Nanobody design against a bacterial SMC domain protein

The target is a bacterial SMC domain protein: MNDSSKNQLSKVMIKGFKSIEKCELELTSLNVFIGCNGSGKSNFINFFQMVRQILAKNFQSYVSKQGGPDALLYFGRKRTRQLQAEISFINSGYCFALEPTHDNRMMFTNESYCNDSDSHCIAKGHFESKVPTGIKTPIDPLIVSEIKK

The starting nanobody, numbered sequentially rather than by an antibody scheme: EVQLLESGGGLVQAGDSLRLSCAASGRTDDTYAMGWFRQAPGKEREFVAAISRLGDSTYYADSVKGRFTISRDNAKNTVYLQMNSLKPEDTAIYYCAATPLFYALRKGKESSVDYWGQGTQVTVSS

Predicted structure:
């Protein structure tokens, strides 16, 4: 049996993103809805859309189109200094932390990934993800599933 | 920029309990996943326990499961390791570890640890 077909989302942690002050969820299947009703569902979709743009190396354009760091941070940068996230799958993990800069961009203060073959703390102080394009993560299928299109 | 300081080690008898603390200082506004590793004389450092950034998830090495409990108090930036039913085999230097990625600690991957403490000695005599 091919175990790669079972590398499903197992945990999501989001802190400081839009209306989410903090949320840590452990999941048993991809069919489980994440977060709180009413205020959280669209923000979960928006979160995974942001992660898709991060991994596609298109993050700064995404930040600009969203209206800058204050549009992404929980109650803006005066309230929230850092956006943090961890996404765990059965066989891999990905995390990052983002801070606003004076020139209205979002900078990675850390970014890390890990799977069974590789384990890497990637970098600090960069503006586009340094995750190699060959690293397998099932984020794209999850994002398509959550968008309902 | 994060400094980790372990405390609570010492010499105890087999069967005793001991509680280790790891206080984080420096640039601590980030929530880190935290863990404990230990190194016995002449052996490689091994994973003991990990706790997620917010404290909702924990993971233990099989050799300590049921005897050790990891917990955290994020208001104090401190993580604890409660060690019960100690055995001579638990004798080691215990190191606090911090990384953003809980998954990496759960897999025991030392290369993914961003910050290490200096260690605290635990000695269990029979």
């Amino acid at each position: 049996m091919n175990d790669s077909s079972k590398n499903q989302l197992s945990k999501v942690m989001i802190k400081g993103f839009k209306s989410i002050e903090k949320c840590e969820l452990e999941l048993t299947s991809l069919n489980v809805f994440i977060g709180c009703n009413g205020s959280g569902k669209s923000n979960f979709i928006n979160f995974f859309q942001m992660v898709r743009q991060i991994l596609a190396k298109n993050f700064q354009s995404y930040v600009s189109k969203q209206g800058g760091p204050d549009a992404l941070l929980y109650f803006g940068r005066k309230r929230t200094r850092q956006l943090q996230a961890e996404i765990s799958f059965i066989n891999s993990g990905y995390c990052f932390a983002l801070e606003p800069t004076h020139d209205n961009r979002m900078m990675f203060t850390n970014e890390s990934y890990c799977n069974d073959s590789d384990s890497h703390c990637i970098a600090k102080g960069h503006f586009e993800s340094k995750v190699p394009t060959g690293i397998k993560t099932p984020i794209d299928p999850l994002i398509v599933s959550e968008i309902k299109k | 920029e994060v400094q980790l300081l372990e405390s609570g080690g010492g010499l105890v008898q087999a069967g005793d309990s001991l509680r280790l603390s790891c206080a984080a200082s420096g640039r601590t506004d980030d929530t880190y996943a935290m863990g404990w590793f230990r190194q016995a004389p002449g052996k490689e450092r091994e994973f003991v326990a990990a706790i997620s950034r917010l404290g909702d998830s924990t993971y233990y090495a099989d050799s300590v499961k049921g005897r050790f409990t990891i917990s955290r108090d994020n208001a104090k930036n401190t993580v604890y390791l409660q060690m019960n039913s100690l055995k001579p085999e638990d004798t080691a230097i215990y190191y606090c570890a911090a990384t953003p990625l809980f998954y990496a600690l759960r897999k025991g991957k030392e290369s993914s640890v961003d910050y290490w403490g200096q260690g605290t000695q635990v000695t269990v005599s029979s």

All structures and outcomes here are computed predictions, and none has been checked by experiment.

The first candidate, R53W in the binder's CDR2, is predicted to be strongly beneficial. Arg53 lay against target Met13 and hydrogen-bonded to Gln84. Trp53 covers the target's Met13, Lys15, Gln84, Ala85 and Glu86, and hydrogen-bonds to Glu86. A broad, rigid ring probably suits these strands better than a flexible cation. Binder Asp30 also trades its contact with target Gln82 for a salt bridge to Lys15. This becomes the working design.

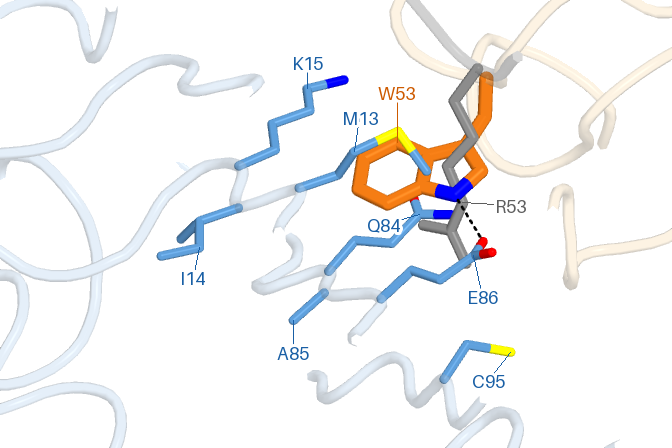
R53W, with the old side chain gray, the new one orange and target residues, including Met13, Lys15 and Glu86, blue. Dashes in these pictures mark polar contacts in a single prediction; the text follows the consensus of the predictions, so the two can differ.

Combining D30E, W53N, L54D and A104W is predicted to be strongly deleterious. The model cannot place this binder reliably, so the cause is uncertain. The edits remove the Trp53 ring, put an acid where Leu54 touched target Glu24, and add bulk beside target Cys114.

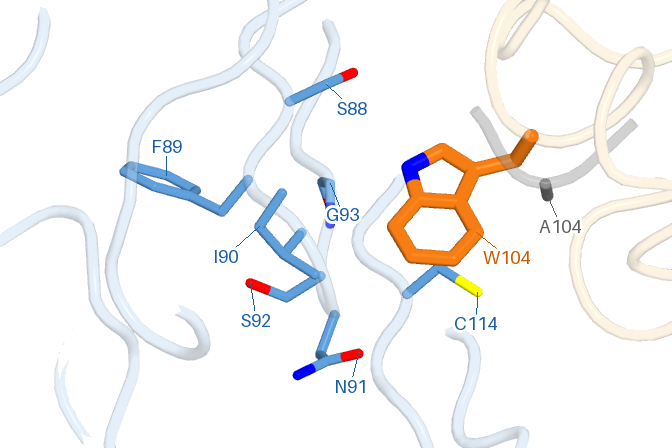
A104W near target Ser88, Gly93 and Cys114.

T31N with Y103W is predicted to be beneficial. In CDR1, Asn31 keeps the backbone hydrogen bond to target Gln84. In CDR3, Trp103 retains the tyrosine's backbone bond to target Glu86 and its packing along Asn91 to Gly93 and Cys114, while reaching Ser88, Asn115, Asp116 and the Phe89 backbone. Binder Lys107 and Lys109 gain salt bridges to target Asp116 and Asp118, respectively. The larger ring is a plausible explanation, though it is not tested alone. Both edits enter the working design.

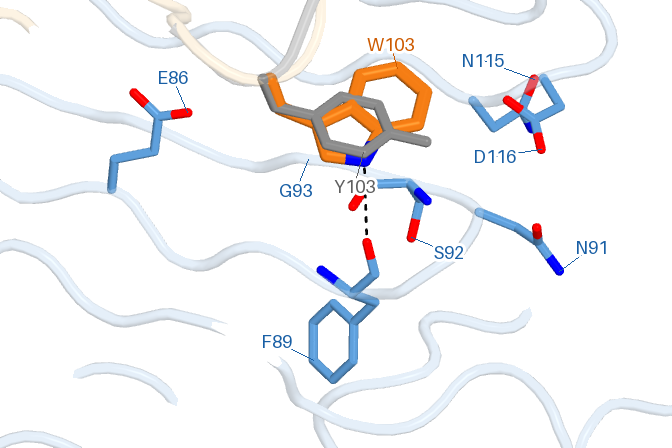
Y103W among target Glu86, Phe89, Ser92 and Asp116.

For L101N with W103F, the predicted effect is deleterious. Leu101 sat across the target's Glu86, Gly93 to Cys95 and Ser112 to Cys114, whereas polar Asn101 touches only Cys95 and Ser112. Phe103, lacking a side-chain donor, loses the bonds to the target's Phe89 and Ser92 backbone and no longer reaches Asn115 or Asp116. Either loss could matter.

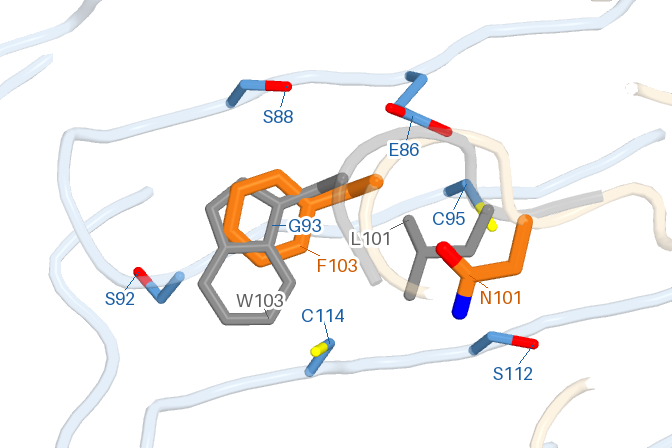
W103F and L101N beside target Gly93, Cys95, Ser112 and Cys114.

The set L54G, S57D, L101F and F102L is predicted to be highly deleterious, and it yields no dependable binding pose. Glycine strips away the Leu54 side chain, and Asp57 places a negative charge where serine hydrogen-bonded to target Lys11 and Glu24. The CDR3 edits preserve hydrophobicity but change shape. Their separate effects are unknown.

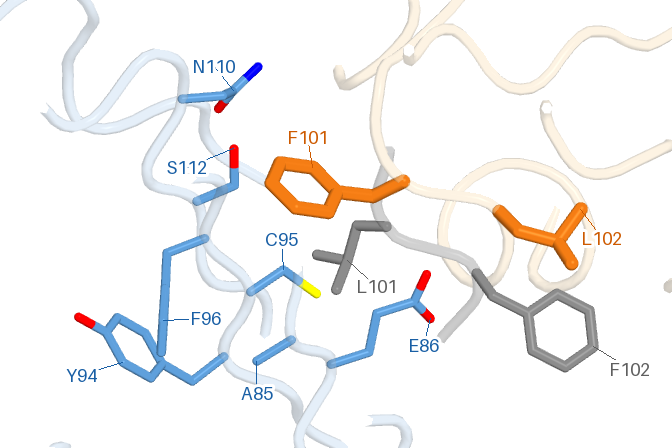
L101F and F102L near target Glu86, Cys95 and Ser112.

Pairing S57L with W103Y is predicted to be strongly deleterious. Leu57 rests against the target's Lys11, Met13, Glu24 and Leu25 but cannot make serine's side-chain hydrogen bonds. Tyr103 covers less than tryptophan did, the salt bridge from binder Lys107 to target Asp116 disappears, and binder Arg106 approaches the like-charged target Lys11. The added nonpolar contact apparently does not repay these changes.

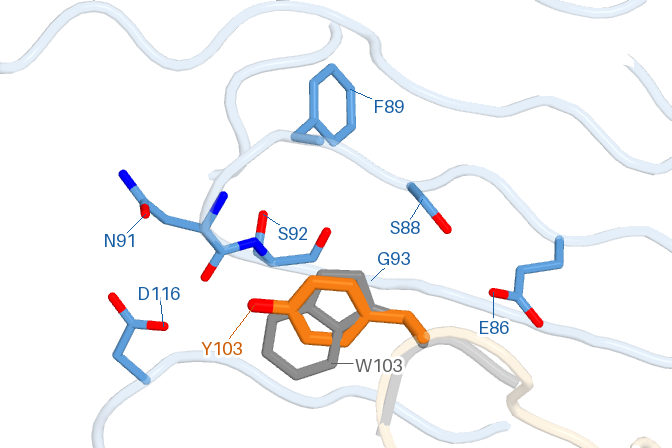
W103Y with target Ser88, Asn91, Ser92 and Asp116.

Together, G55D, S57K, L101N and F102V are predicted to be severely deleterious. With no trustworthy complex, only the old contacts offer clues. Gly55 grazed target Glu24, so an acid there may be repelled, while Lys57 may be repelled by target Lys11. The other edits shrink hydrophobic CDR3 side chains that met the target.

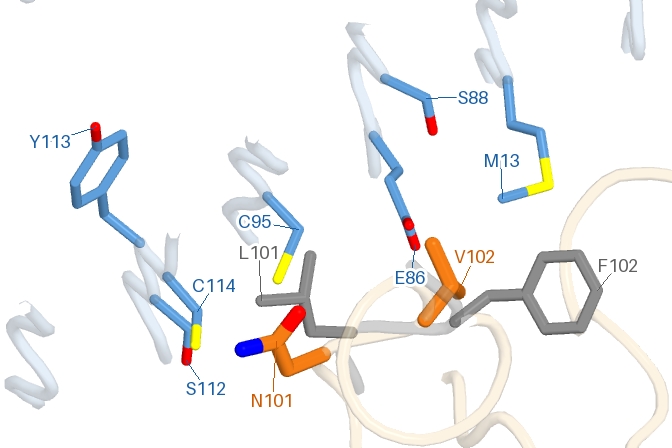
L101N and F102V laid onto the working design's pose, near target Met13, Glu86 and Cys95.

The CDR1 edit D29N is predicted to be neutral. Asp29 formed a salt bridge with target Arg81, and Asn29 instead makes a backbone hydrogen bond to Gln82. The Lys107 bridge to target Asp116 also drops out, suggesting that neither ion pair is essential. The working design keeps Asp29.

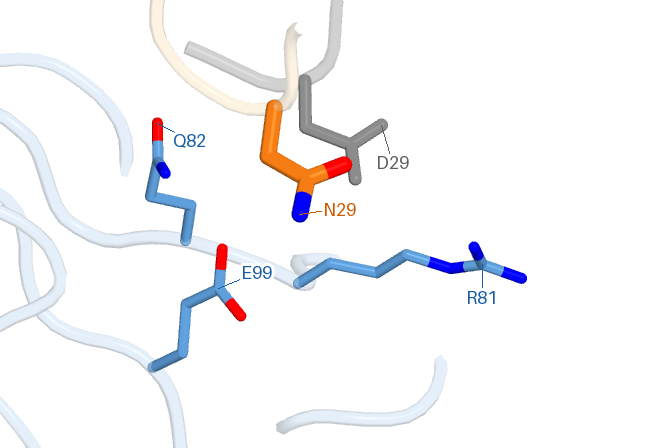
D29N beside target Arg81 and Gln82.

A strongly deleterious effect is predicted for L101H with K109W. No convincing pose emerges. Histidine brings a polar ring into leucine's snug site, and tryptophan cannot replace the salt bridge between Lys109 and target Asp118, but which matters more is unresolved.

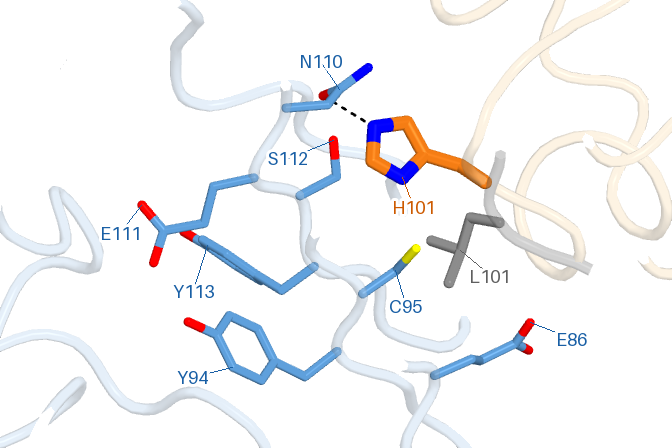
L101H near target Tyr94, Cys95 and Ser112.

On its own, D56F in CDR2 is predicted to be strongly deleterious. Asp56 made a backbone hydrogen bond to target Glu24, despite their like charges. Phe56 spreads over the target's Lys11 to Met13 and Glu24, and the binder shifts, breaking that bond along with those from binder Ser52 to Glu24 and binder Asn31 to Gln84. The ring relieves the repulsion but seems too bulky for the original arrangement.

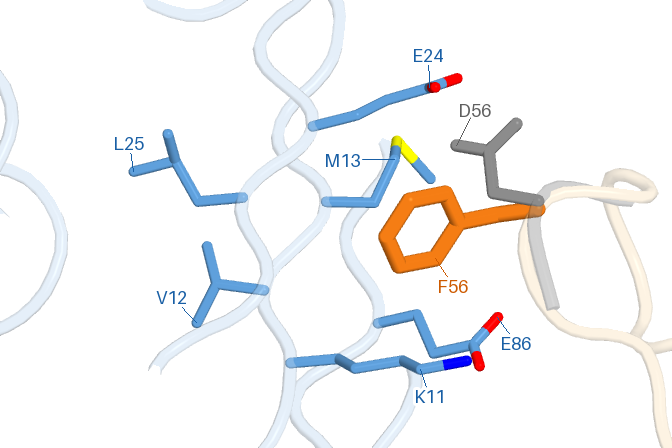
D56F near target Lys11, Met13 and Glu24, with the old binder laid onto the new pose.

The combination of L54H, F102K, A104I and K109N is predicted to be highly deleterious. Its placement is too uncertain to read contacts from. Possible causes include polar replacements for Leu54 and Phe102, which both lay on target Met13, and a new positive charge near target Lys11.

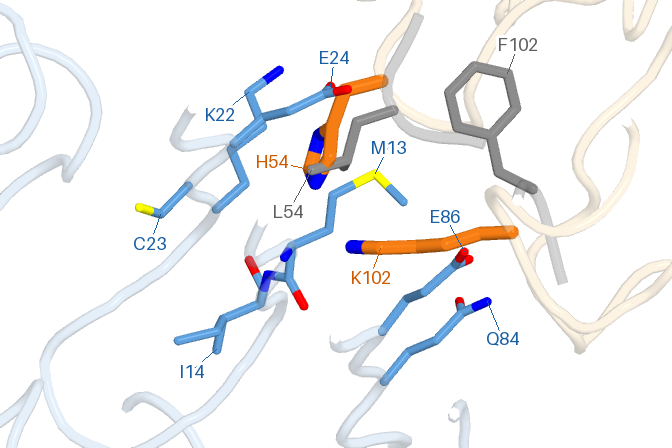
L54H and F102K laid onto the working design's pose, near target Met13, Glu24 and Glu86.

N31T, L54I, D56N and P100F are jointly predicted to be beneficial. Pro100 in CDR3 touched only target Asn110, while Phe100 spans Gln84, Cys95 to Ala97 and Asn110 to Ser112. Asn56 keeps the backbone bond to target Glu24 without the charge repulsion. Ile54 still meets target Met13 and Glu24, though no longer Lys15 or Lys22, and the restored Thr31 hydrogen-bonds to Gln82 as well as Gln84. Binder Trp53 now reaches target Cys95 too. Better packing and charge relief may both contribute, and all these edits pass into the working design.

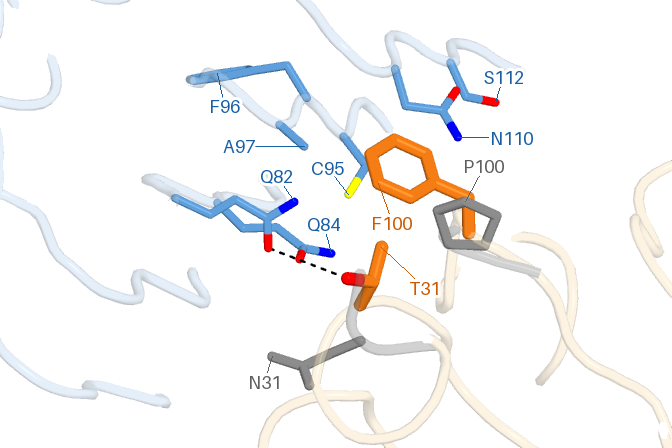
P100F and N31T with target Gln82, Gln84, Cys95 and Asn110.

Introducing T31Y and W103Q is predicted to be deleterious. Tyr31 leans on target Gln82 and Ala97 but gives up the hydrogen bond to Gln82. Gln103 bonds to the target backbone at Phe89, Ile90 and Ser92, yet loses packing against Asn91, Asn115 and Asp116. Hydrogen bonding may be an incomplete substitute for the ring's surface, although Tyr31 could share the cost.

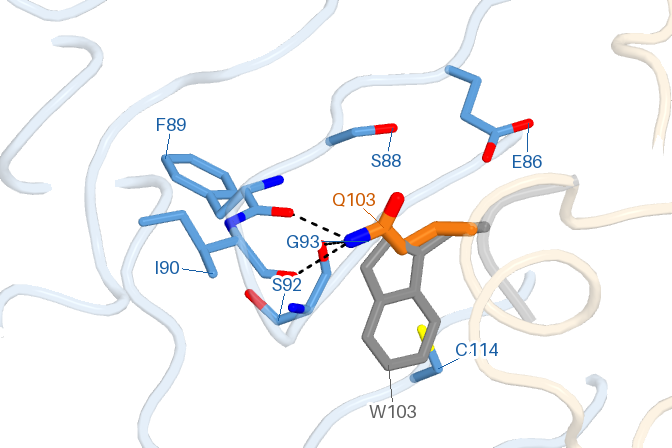
W103Q among target Ser88, Phe89, Ile90 and Ser92.

With S52G and F102H, the prediction is strongly deleterious. Ser52 touched target Met13 and hydrogen-bonded to Glu24, whereas glycine makes no lasting contact. His102 keeps the backbone bond to target Glu86 but leaves Met13, and binder Trp53 loses its own bond to Glu86. Uncovering the methionine from both CDR2 and CDR3 is a likely part of the penalty.

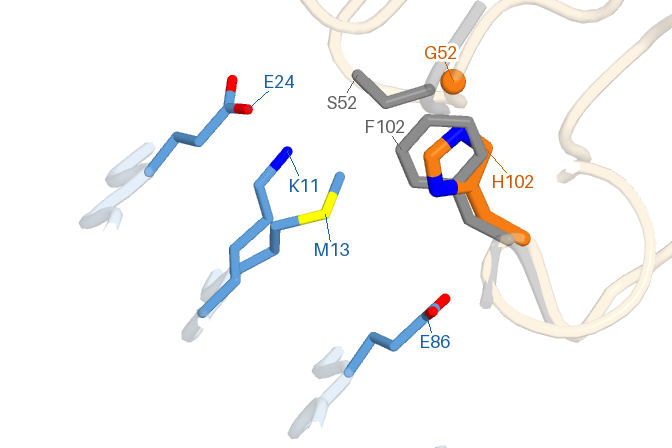
F102H and S52G around target Met13, Glu24 and Glu86.

T31V plus F100D is predicted to be severely deleterious. The binder moves, Val31 loses its hold on target Gln82 and Gln84, and Asp100 leaves the phenylalanine's site for target Ile122. Binder Trp53 comes off Met13 as well. A charge is probably hard to bury where the ring sat, though the lost threonine hydroxyl may also count.

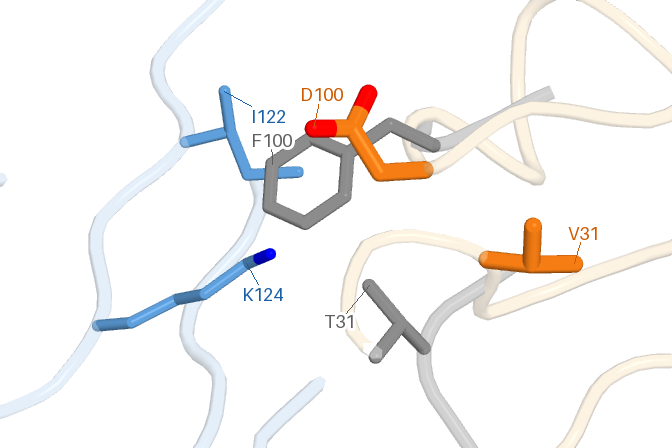
F100D and T31V with target Ile122 and Lys124, the old binder laid onto the new pose.

Making R27E, S52R, I54V and W103L at once is predicted to be strongly deleterious. The model settles on no reliable pose. Glu27 reverses the charge that paired with target Glu99, Arg52 adds bulk beside target Met13, and the other edits reduce packing surface. None can be singled out.

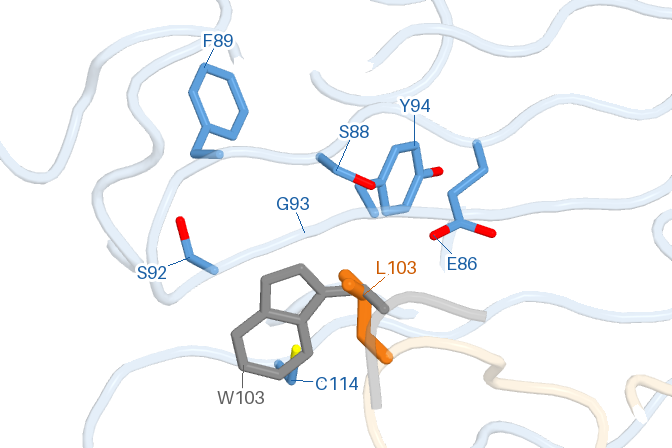
W103L near target Ser88, Ser92, Gly93 and Cys114.

The CDR3 pair F100L and F102H is predicted to be highly deleterious. Leu100 reaches only target Asn110, and His102 again keeps its backbone bond to Glu86 while losing Met13. Binder Ser52 also lets go of target Glu24. Hydrophobicity alone does not seem to reproduce the fit at position 100, but His102 confounds the comparison.

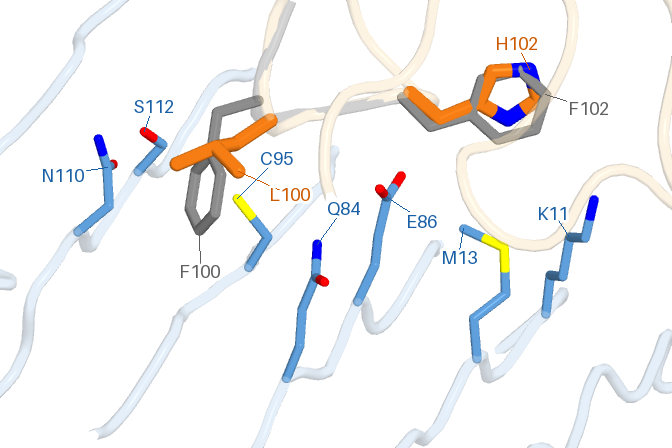
F100L and F102H near target Met13, Glu86, Cys95 and Asn110.

F100Y alone is predicted to be deleterious. Tyr100 retains only target Asn110 from the phenylalanine's broad footprint, and binder Trp53 loses target Cys95. The site may have no room or partner for the added hydroxyl. Phe100 stays.

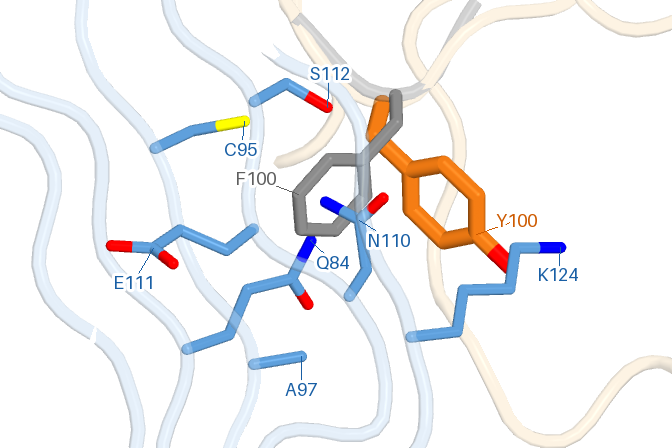
F100Y with target Gln84, Cys95, Ala97 and Asn110.

The best design overall carries R53W, L54I, D56N, P100F and Y103W, with position 31 back at threonine. It is predicted to be much better than the start, and its interface is modelled with confidence.

Its sequence is: EVQLLESGGGLVQAGDSLRLSCAASGRTDDTYAMGWFRQAPGKEREFVAAISWIGNSTYYADSVKGRFTISRDNAKNTVYLQMNSLKPEDTAIYYCAATFLFWALRKGKESSVDYWGQGTQVTVSS

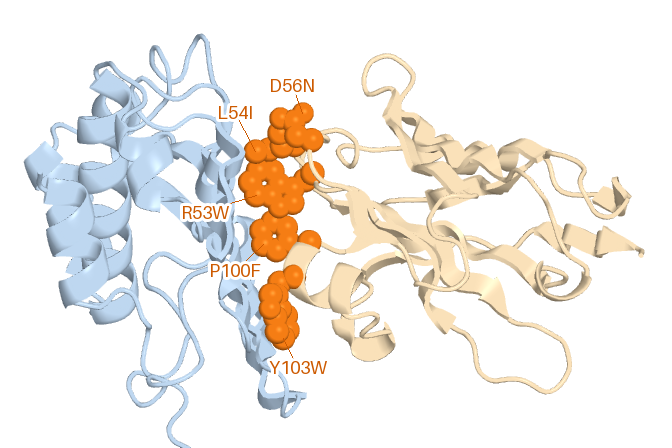
The final complex, with the target pale blue, the binder pale orange and side chains that differ from the start as orange spheres.

The predictions favor a binder that covers this target's strands with closely fitted hydrophobic side chains. Single edits support Trp53 over arginine on the target's Met13 and Gln84 to Glu86, and Phe100 over tyrosine between its Gln84, Cys95 and Asn110. Combined edits point, less directly, to Leu101 across target Gly93 to Cys95 and Ser112 to Cys114, Phe102 on Met13, and Trp103 between the Asn91 loop and Asp116. Backbone bonds from binder positions 102 and 103 to target Glu86 accompany this packing.

Around target Glu24, the predictions favor small polar residues at binder positions 52, 56 and 57, with isoleucine or leucine at 54. At the margins, the best design keeps binder Thr31 against target Gln82 and Gln84, and pairs Arg27, Lys107 and Lys109 with target Glu99, Asp116 and Asp118, while the charge at binder position 29 appears dispensable. The changes to avoid, on these predictions, are a bulky ring at 56, a hydroxyl on the ring at 100, and smaller or more polar side chains at Trp53 or across positions 100 to 103.